# Mutating a minibinder against inorganic pyrophosphatase

Target, inorganic pyrophosphatase: MTSSGTVVGFEGISPCSLPLSSQASFWQALDALVASSSIIIDRPRGTAHPRYADDIYPLDYGYLQETSSNDGSGIDVWVGTQAKKNVCAIIVAIDLHKRDSEIKILLGCTLEEKHIILERHNQGKQSAILIEAKVEEV

Starting minibinder, 67 residues: QSPEEFRREVEELRRQVAAYPFEDPEAQENQEEILEFLEAIRNDPKGRRMLLKLRDWFERLKARYNQ

Folding the sequences together gives this model.
Amino acid sequence: MTSSGTVVGFEGISPCSLPLSSQASFWQALDALVASSSIIIDRPRGTAHPRYADDIYPLDYGYLQETSSNDGSGIDVWVGTQAKKNVCAIIVAIDLHKRDSEIKILLGCTLEEKHIILERHNQGKQSAILIEAKVEEV
Amino acid sequence: QSPEEFRREVEELRRQVAAYPFEDPEAQENQEEILEFLEAIRNDPKGRRMLLKLRDWFERLKARYNQ
């Protein structure tokens, strides 16, 4: 006579229900970095690029003060027109001419603004993708 | 930093870039582009970030075509 026992298994926990902690941690880190940094706009919307006079900045462009990217300048930001200036996406760009890469943080950008900025970073020898911020589930 | 100090830094980098003896045609094309950017920003009151990026580009160009 074999006794029947209950095997303690993986019941009640689904892989799909696990928190997206690694992605949430990344976006939380970006939120914290932005919240703890001053945003400096050095290329206001409507002004011309210093090298290319016909290239008008479609949004405020600048950087996070007291941060650093590979070239020693601050981490780049684009500031959209939404009232809430939260981190809504990043752009990851590769420049085959300069042989470098950069990230750019998008703050308060509408869907249309995201497309405009992404297209700007996909000109000539520059190629980029846009990664939207993940919304935490309630 | 004053505008005069900035222009001095731009001119210093311009001299370094212009004097570097790149032999590869692709390197020379990059060298010319860096020089054009430096001219574009020399009187730009907000040009410091671009100056830093141009210096980094020049250093990487030298490293790649080390002579």

The target site is mostly loops. It includes a stretch running through His49, Pro50, Arg51 and Tyr52, an acidic patch containing Asp42, Asp71, Asp76 and Glu102, and a segment from His97 to Asp100. The binder faces it with helix 2, helix 3 and the loop between them.

All structures and binding changes here are computed, not measured. Each step is compared with the parent sequence, the best design up to that point.

## Step 1: p.Lys46Gln/p.Arg60Pro

Q: What happens to binding with p.Lys46Gln/p.Arg60Pro?

A: Predicted binding stays about level. In the binder's loop, Gln46 keeps lysine's contact with target Asp42 and its backbone hydrogen bond to target Arg43. In helix 3, Pro60 gives up arginine's salt bridge to target Asp100 and hydrogen bonds to the target backbone at Lys98 and Arg99. The contacts don't explain why this costs so little. Neither mutation is kept.

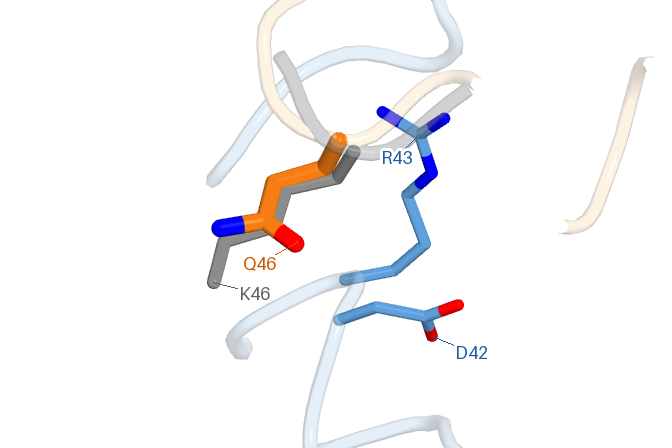
Binder p.Lys46Gln beside target Asp42 and Arg43, with the old side chain gray, the new one orange and target residues blue. The close-ups each come from a single predicted structure, whose polar contacts are dashed; the text follows the consensus of the predictions, so the two can differ.

## Step 2: p.Glu36Leu/p.Leu52Ile

Q: Is the p.Glu36Leu/p.Leu52Ile version a better binder than the parent sequence?

A: Yes, it is predicted to be better. Leu36 in helix 2 still rests against target Arg51 but cannot form glutamate's salt bridge. Binder Glu33 takes over that pairing and releases its hydrogen bond to target His97. In helix 3, Ile52 reaches target Gly72 as well as Ser73, and binder Lys53 also settles against that serine. A closer fit may explain the gain, though neither mutation is tested alone. Both carry forward.

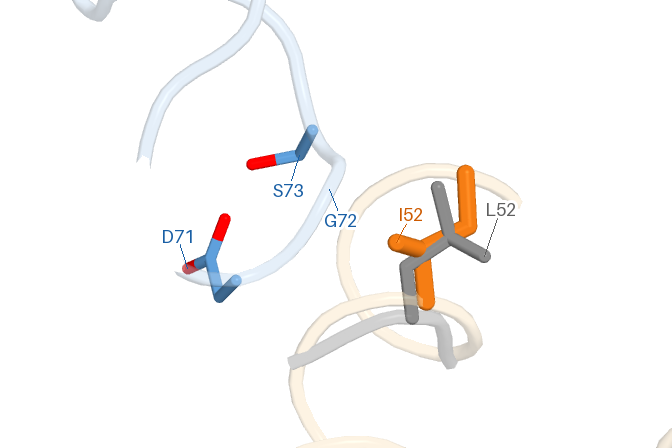
Binder p.Leu52Ile beside target Asp71, Gly72 and Ser73.

## Step 3: p.Ala40Trp/p.Asp44Tyr

Q: If p.Ala40Trp/p.Asp44Tyr were the only difference, would binding remain the same?

A: No, it is predicted to fall sharply, with no reliable bound arrangement. In the parent sequence, Ala40 in helix 2 touches target Arg51, and Asp44 in the loop forms a salt bridge with target Arg43. Tryptophan may crowd the first contact, and tyrosine lacks the charge for the second. Both are dropped.

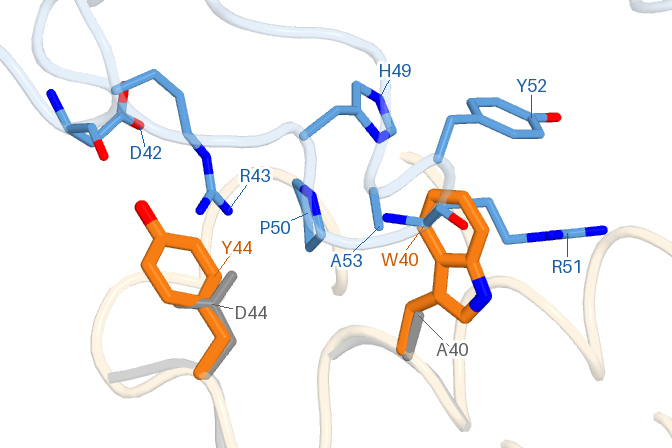
Binder p.Ala40Trp/p.Asp44Tyr laid onto the parent's pose, near target Arg43, Pro50 and Arg51.

## Step 4: p.Trp57Asp

Q: Should p.Trp57Asp go into an affinity-maturation round?

A: No; it severely undermines predicted binding, and the binder can no longer be placed with confidence. Trp57 in helix 3 lies against target His97 and Lys98. Aspartate might look like a partner for that lysine, but this single mutation suggests that the broad aromatic surface matters more. Trp57 stays.

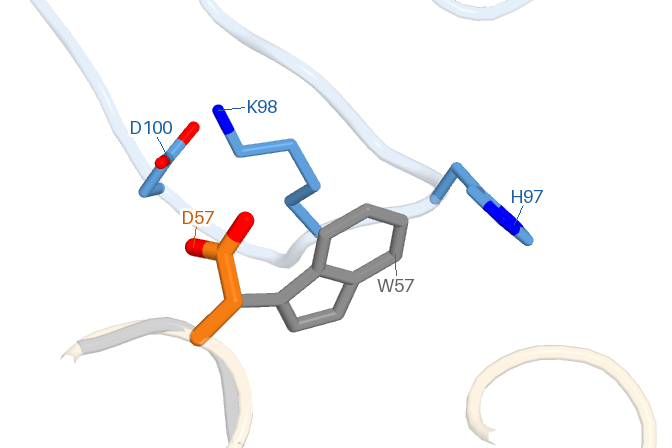
Binder p.Trp57Asp laid onto the parent's pose, near target His97, Lys98 and Asp100.

## Step 5: p.Phe37Thr/p.Asp56Tyr

Q: Does binding go down after p.Phe37Thr/p.Asp56Tyr?

A: No, it is expected to stay roughly level. Phe37 in helix 2 touches target His49, Arg51 and Tyr52, whereas the smaller threonine reaches only the arginine. In helix 3, Tyr56 keeps contact with target Asp71 and adds neighboring Asn70, while binder Arg60 loses its salt bridge to target Asp100. Gains and losses may cancel, or all may be minor. The parent sequence stands.

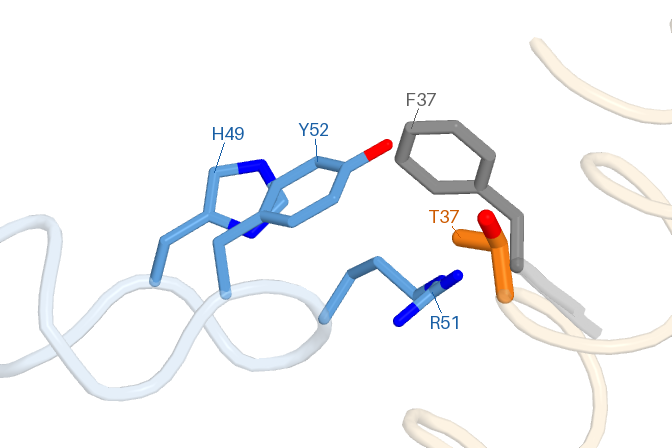
Binder p.Phe37Thr beside target His49, Arg51 and Tyr52.

## Step 6: p.Asn30Phe/p.Asp56Thr

Q: How does p.Asn30Phe/p.Asp56Thr affect complex formation?

A: It is predicted to have little effect. Phe30 in helix 2 leans on target His97, which asparagine only grazes. Thr56 stays against target Asp71 and adds a hydrogen bond to its backbone. Binder Lys53 gains contact with that aspartate but loses its hydrogen bond to target Ser73 and salt bridge to target Glu102. Binder Arg60 also loses a hydrogen bond to the target backbone. The trade looks even, and neither mutation is kept.

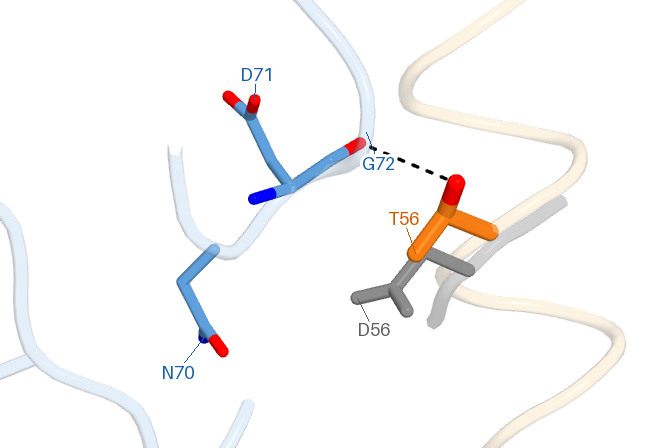
Binder p.Asp56Thr beside target Asn70, Asp71 and Gly72.

## Step 7: p.Trp57Tyr/p.Arg64Glu

Q: What happens to binding if p.Trp57Tyr/p.Arg64Glu is introduced?

A: Predicted binding drops steeply, leaving no trustworthy model of the complex. Arg64 in helix 3 sits near the similarly charged target Arg99, so glutamate looks attractive on paper. Tyrosine, however, may be too small to replace tryptophan against target His97 and Lys98. That fits step 4, although Glu64 could share the blame. Both are discarded.

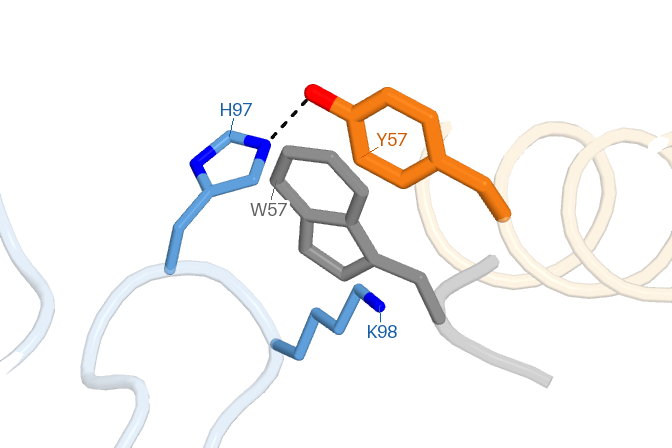
Binder p.Trp57Tyr beside target His97 and Lys98.

## Step 8: p.Glu33Leu/p.Asp56Thr

Q: Does p.Glu33Leu/p.Asp56Thr make a better binder than the parent sequence?

A: No, it is predicted to make a poorer one. Leu33 touches target His97 but forfeits glutamate's salt bridge to target Arg51 and hydrogen bond to target Tyr52. Thr56 bonds to the backbone of target Asp71, as it does in the neutral step 6, so the lost acid at binder position 33 is the likelier cause. Neither carries forward.

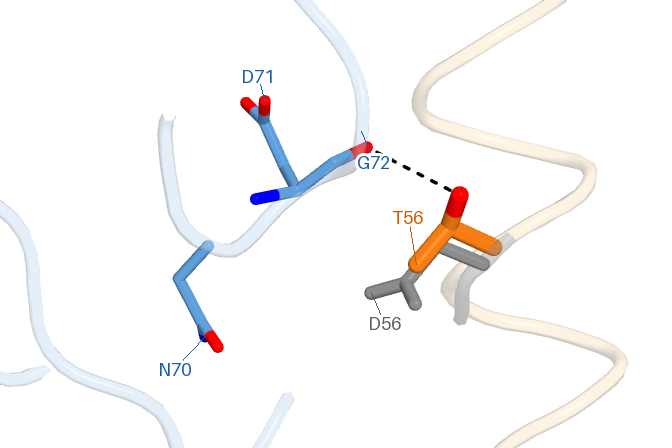
Binder p.Asp56Thr with target Asn70, Asp71 and Gly72.

## Step 9: p.Leu36Arg/p.Ile41Val/p.Trp57Arg

Q: Would binding remain the same with p.Leu36Arg/p.Ile41Val/p.Trp57Arg?

A: No, a large decrease is predicted, and the binder's placement becomes uncertain. Judging from the parent sequence, Arg36 would bring positive charge toward target Arg51, and Arg57 would do likewise at target Lys98 while removing the tryptophan ring. Val41 in helix 2 shortens the side chain that meets target Pro50. Any of these could contribute, and none is kept.

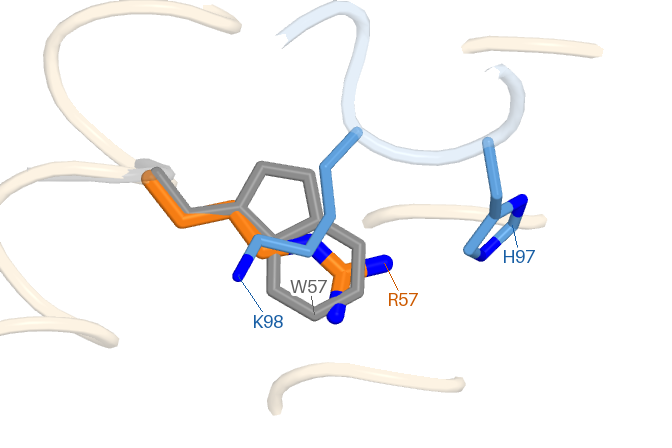
Binder p.Trp57Arg laid onto the parent's pose, near target His97 and Lys98.

## Step 10: p.Arg49Val/p.Lys53Glu

Q: Does p.Arg49Val/p.Lys53Glu belong in an affinity-maturation round?

A: No; computed binding is far weaker, and no dependable complex emerges. Both helix 3 residues face the acidic patch: Arg49 pairs with target Asp42 and Asp76, and Lys53 with target Asp71, Asp76 and Glu102. Removing one positive charge and reversing the other probably turns attraction into repulsion. The parent sequence stays.

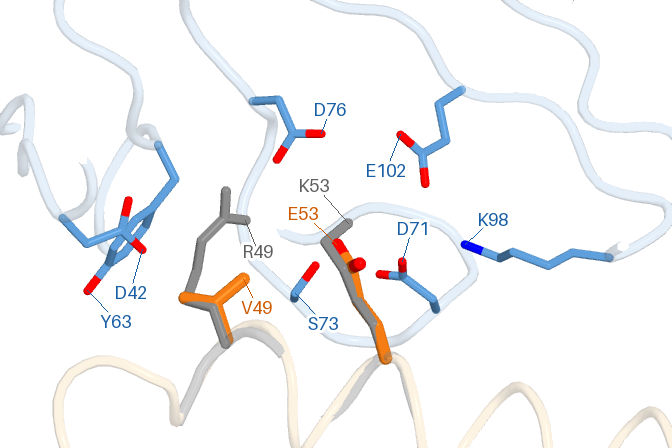
Binder p.Arg49Val/p.Lys53Glu laid onto the parent's pose, near target Asp42, Asp71, Asp76 and Glu102.

## Step 11: p.Ala40Glu/p.Arg64Trp

Q: After p.Ala40Glu/p.Arg64Trp, does binding go down?

A: Yes, it is predicted to go down a long way, with no convincing bound structure. Glu40 could in principle pair with target Arg51, but here, as in step 3, there may be room only for something small. Trp64 also puts a bulky ring where arginine meets target Arg99. The effects cannot be separated, and both mutations are dropped.

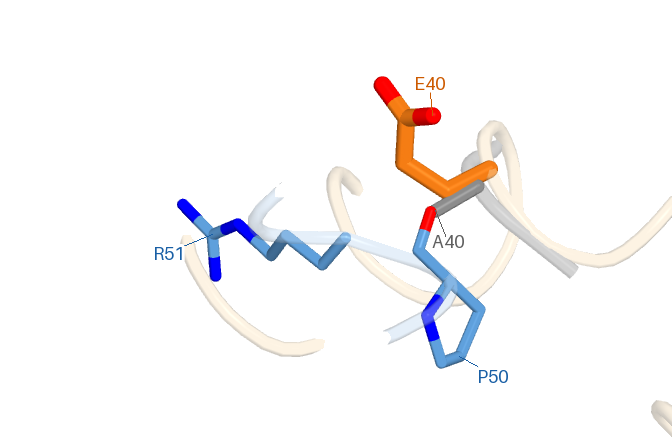
Binder p.Ala40Glu beside target Pro50 and Arg51.

## Step 12: p.Leu36Ala

Q: What does p.Leu36Ala do to complex formation?

A: It is predicted to leave it essentially unaffected. Alanine still touches target Arg51, so leucine's bulk seems dispensable. The gain in step 2 may therefore owe more to removing Glu36 or adding Ile52. The parent sequence keeps Leu36.

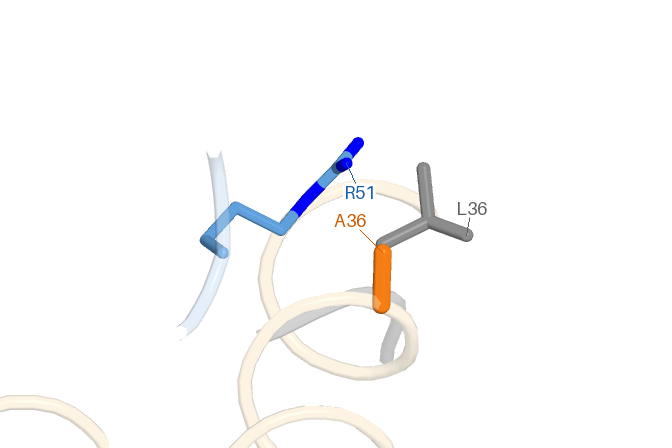
Binder p.Leu36Ala beside target Arg51.

## Step 13: p.Glu33Asp

Q: What happens to binding with p.Glu33Asp?

A: Predicted binding increases. Asp33 preserves the salt bridge to target Arg51 and trades a hydrogen bond to target Tyr52 for one to target His97. The charge is unchanged, so the shorter side chain probably sits better between these partners. Asp33 joins the parent sequence.

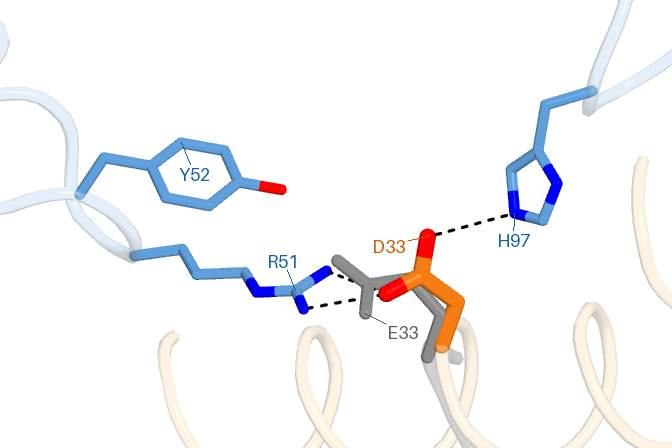
Binder p.Glu33Asp beside target Arg51, Tyr52 and His97.

## Step 14: p.Arg15Gln/p.Lys46Asn/p.Arg49His

Q: Is p.Arg15Gln/p.Lys46Asn/p.Arg49His a better binder than the parent sequence?

A: Yes, it is computed to be better. Position 15 in helix 1 has no lasting target contact before or after. Asn46 keeps lysine's contacts and adds a hydrogen bond to the backbone of target Asp42. Binder His49 loses arginine's salt bridges and bonds to the target backbone, but nestles against target Tyr63, Ser73 and Gly74 and hydrogen-bonds to target Asp76. Binder Arg60 also gains contact with target Asp100.

Compact polar residues may suit this region, though no single mutation can claim the credit. All three carry forward.

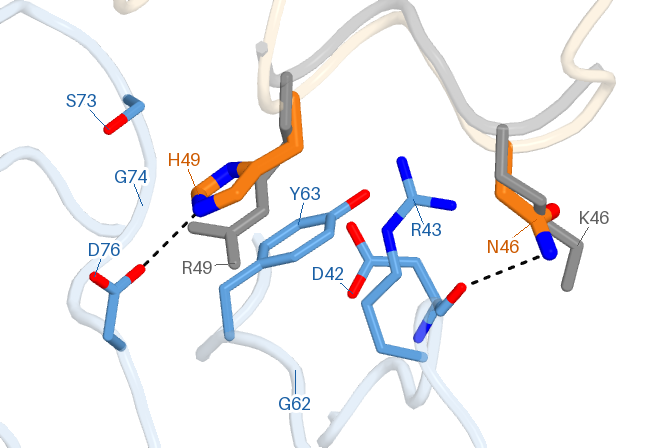
Binder p.Lys46Asn/p.Arg49His beside target Asp42, Arg43, Tyr63, Ser73, Gly74 and Asp76.

## Step 15: p.His49Tyr/p.Lys53Asn/p.Asp56His

Q: If only p.His49Tyr/p.Lys53Asn/p.Asp56His changed, would binding hold steady?

A: No, it is expected to decrease greatly, and the bound position is unresolved. Asn53 cannot make lysine's salt bridges to the acidic patch, a plausible cause that echoes step 10. Tyr49 may also crowd target Tyr63, and His56 alters the contact with target Asp71. None is kept.

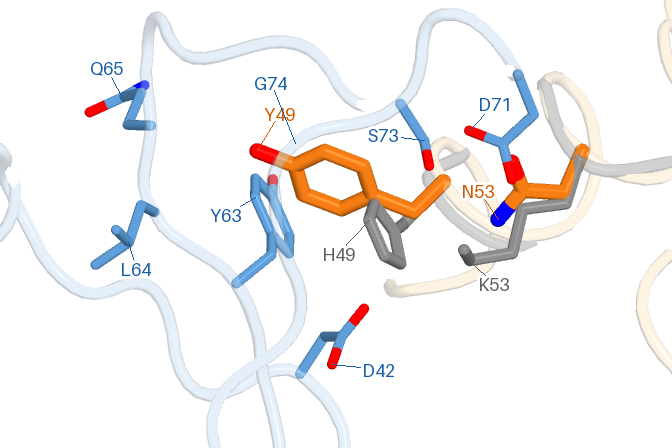
Binder p.His49Tyr/p.Lys53Asn laid onto the parent's pose, near target Asp42, Tyr63, Asp71 and Ser73.

## Step 16: p.Glu29Gln/p.Asp44Ala/p.Ile52Val

Q: Should p.Glu29Gln/p.Asp44Ala/p.Ile52Val go into affinity maturation?

A: No; predicted binding suffers badly, with no credible fit to the target. Gln29 neutralizes a helix 2 residue touching target His97, Ala44 removes the acid paired with target Arg43, and Val52 trims the side chain against target Gly72 and Ser73. Losing Asp44 is shared with step 3, making it a suspect without isolating it. The parent sequence stands.

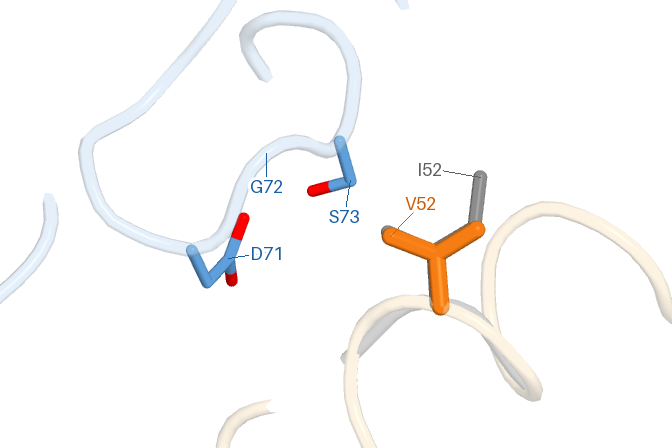
Binder p.Ile52Val laid onto the parent's pose, near target Asp71, Gly72 and Ser73.

## The resulting design

The best design overall comes from step 14: QSPEEFRREVEELRQQVAAYPFEDPEAQENQEDILLFLEAIRNDPNGRHMLIKLRDWFERLKARYNQ

It carries p.Arg15Gln/p.Glu33Asp/p.Glu36Leu/p.Lys46Asn/p.Arg49His/p.Leu52Ile. Its interface is modelled with confidence, and its predicted binding is far better than the starting design's.

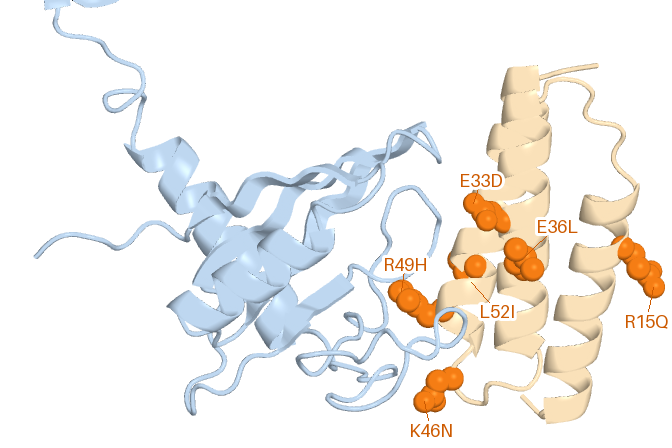
The whole final complex, with the target pale blue, the binder pale orange and side chains that differ from the start as orange spheres.

## What this target wants from a binder

The predictions most clearly favor tryptophan at binder position 57, against target His97 and Lys98, and a short acid at 33, between target Arg51 and His97. Single mutations support both.

Combined mutations suggest keeping a positive Lys53 in the acidic patch, a negative Asp44 beside target Arg43 and a small Ala40 against target Arg51. The favored design also has an uncharged residue at 36, where leucine and alanine do about equally well, a branched Ile52 against target Gly72 and Ser73, and the compact polar pair Asn46 and His49. Binder positions 30, 37, 56 and 60 appear more forgiving.

The predictions argue against replacing Trp57 and, less directly, against removing the charges at binder positions 33, 44 and 53 or enlarging position 40. Binder Arg64 also deserves caution: despite its like-charged neighbor, target Arg99, both combinations that replace it are predicted to bind far worse.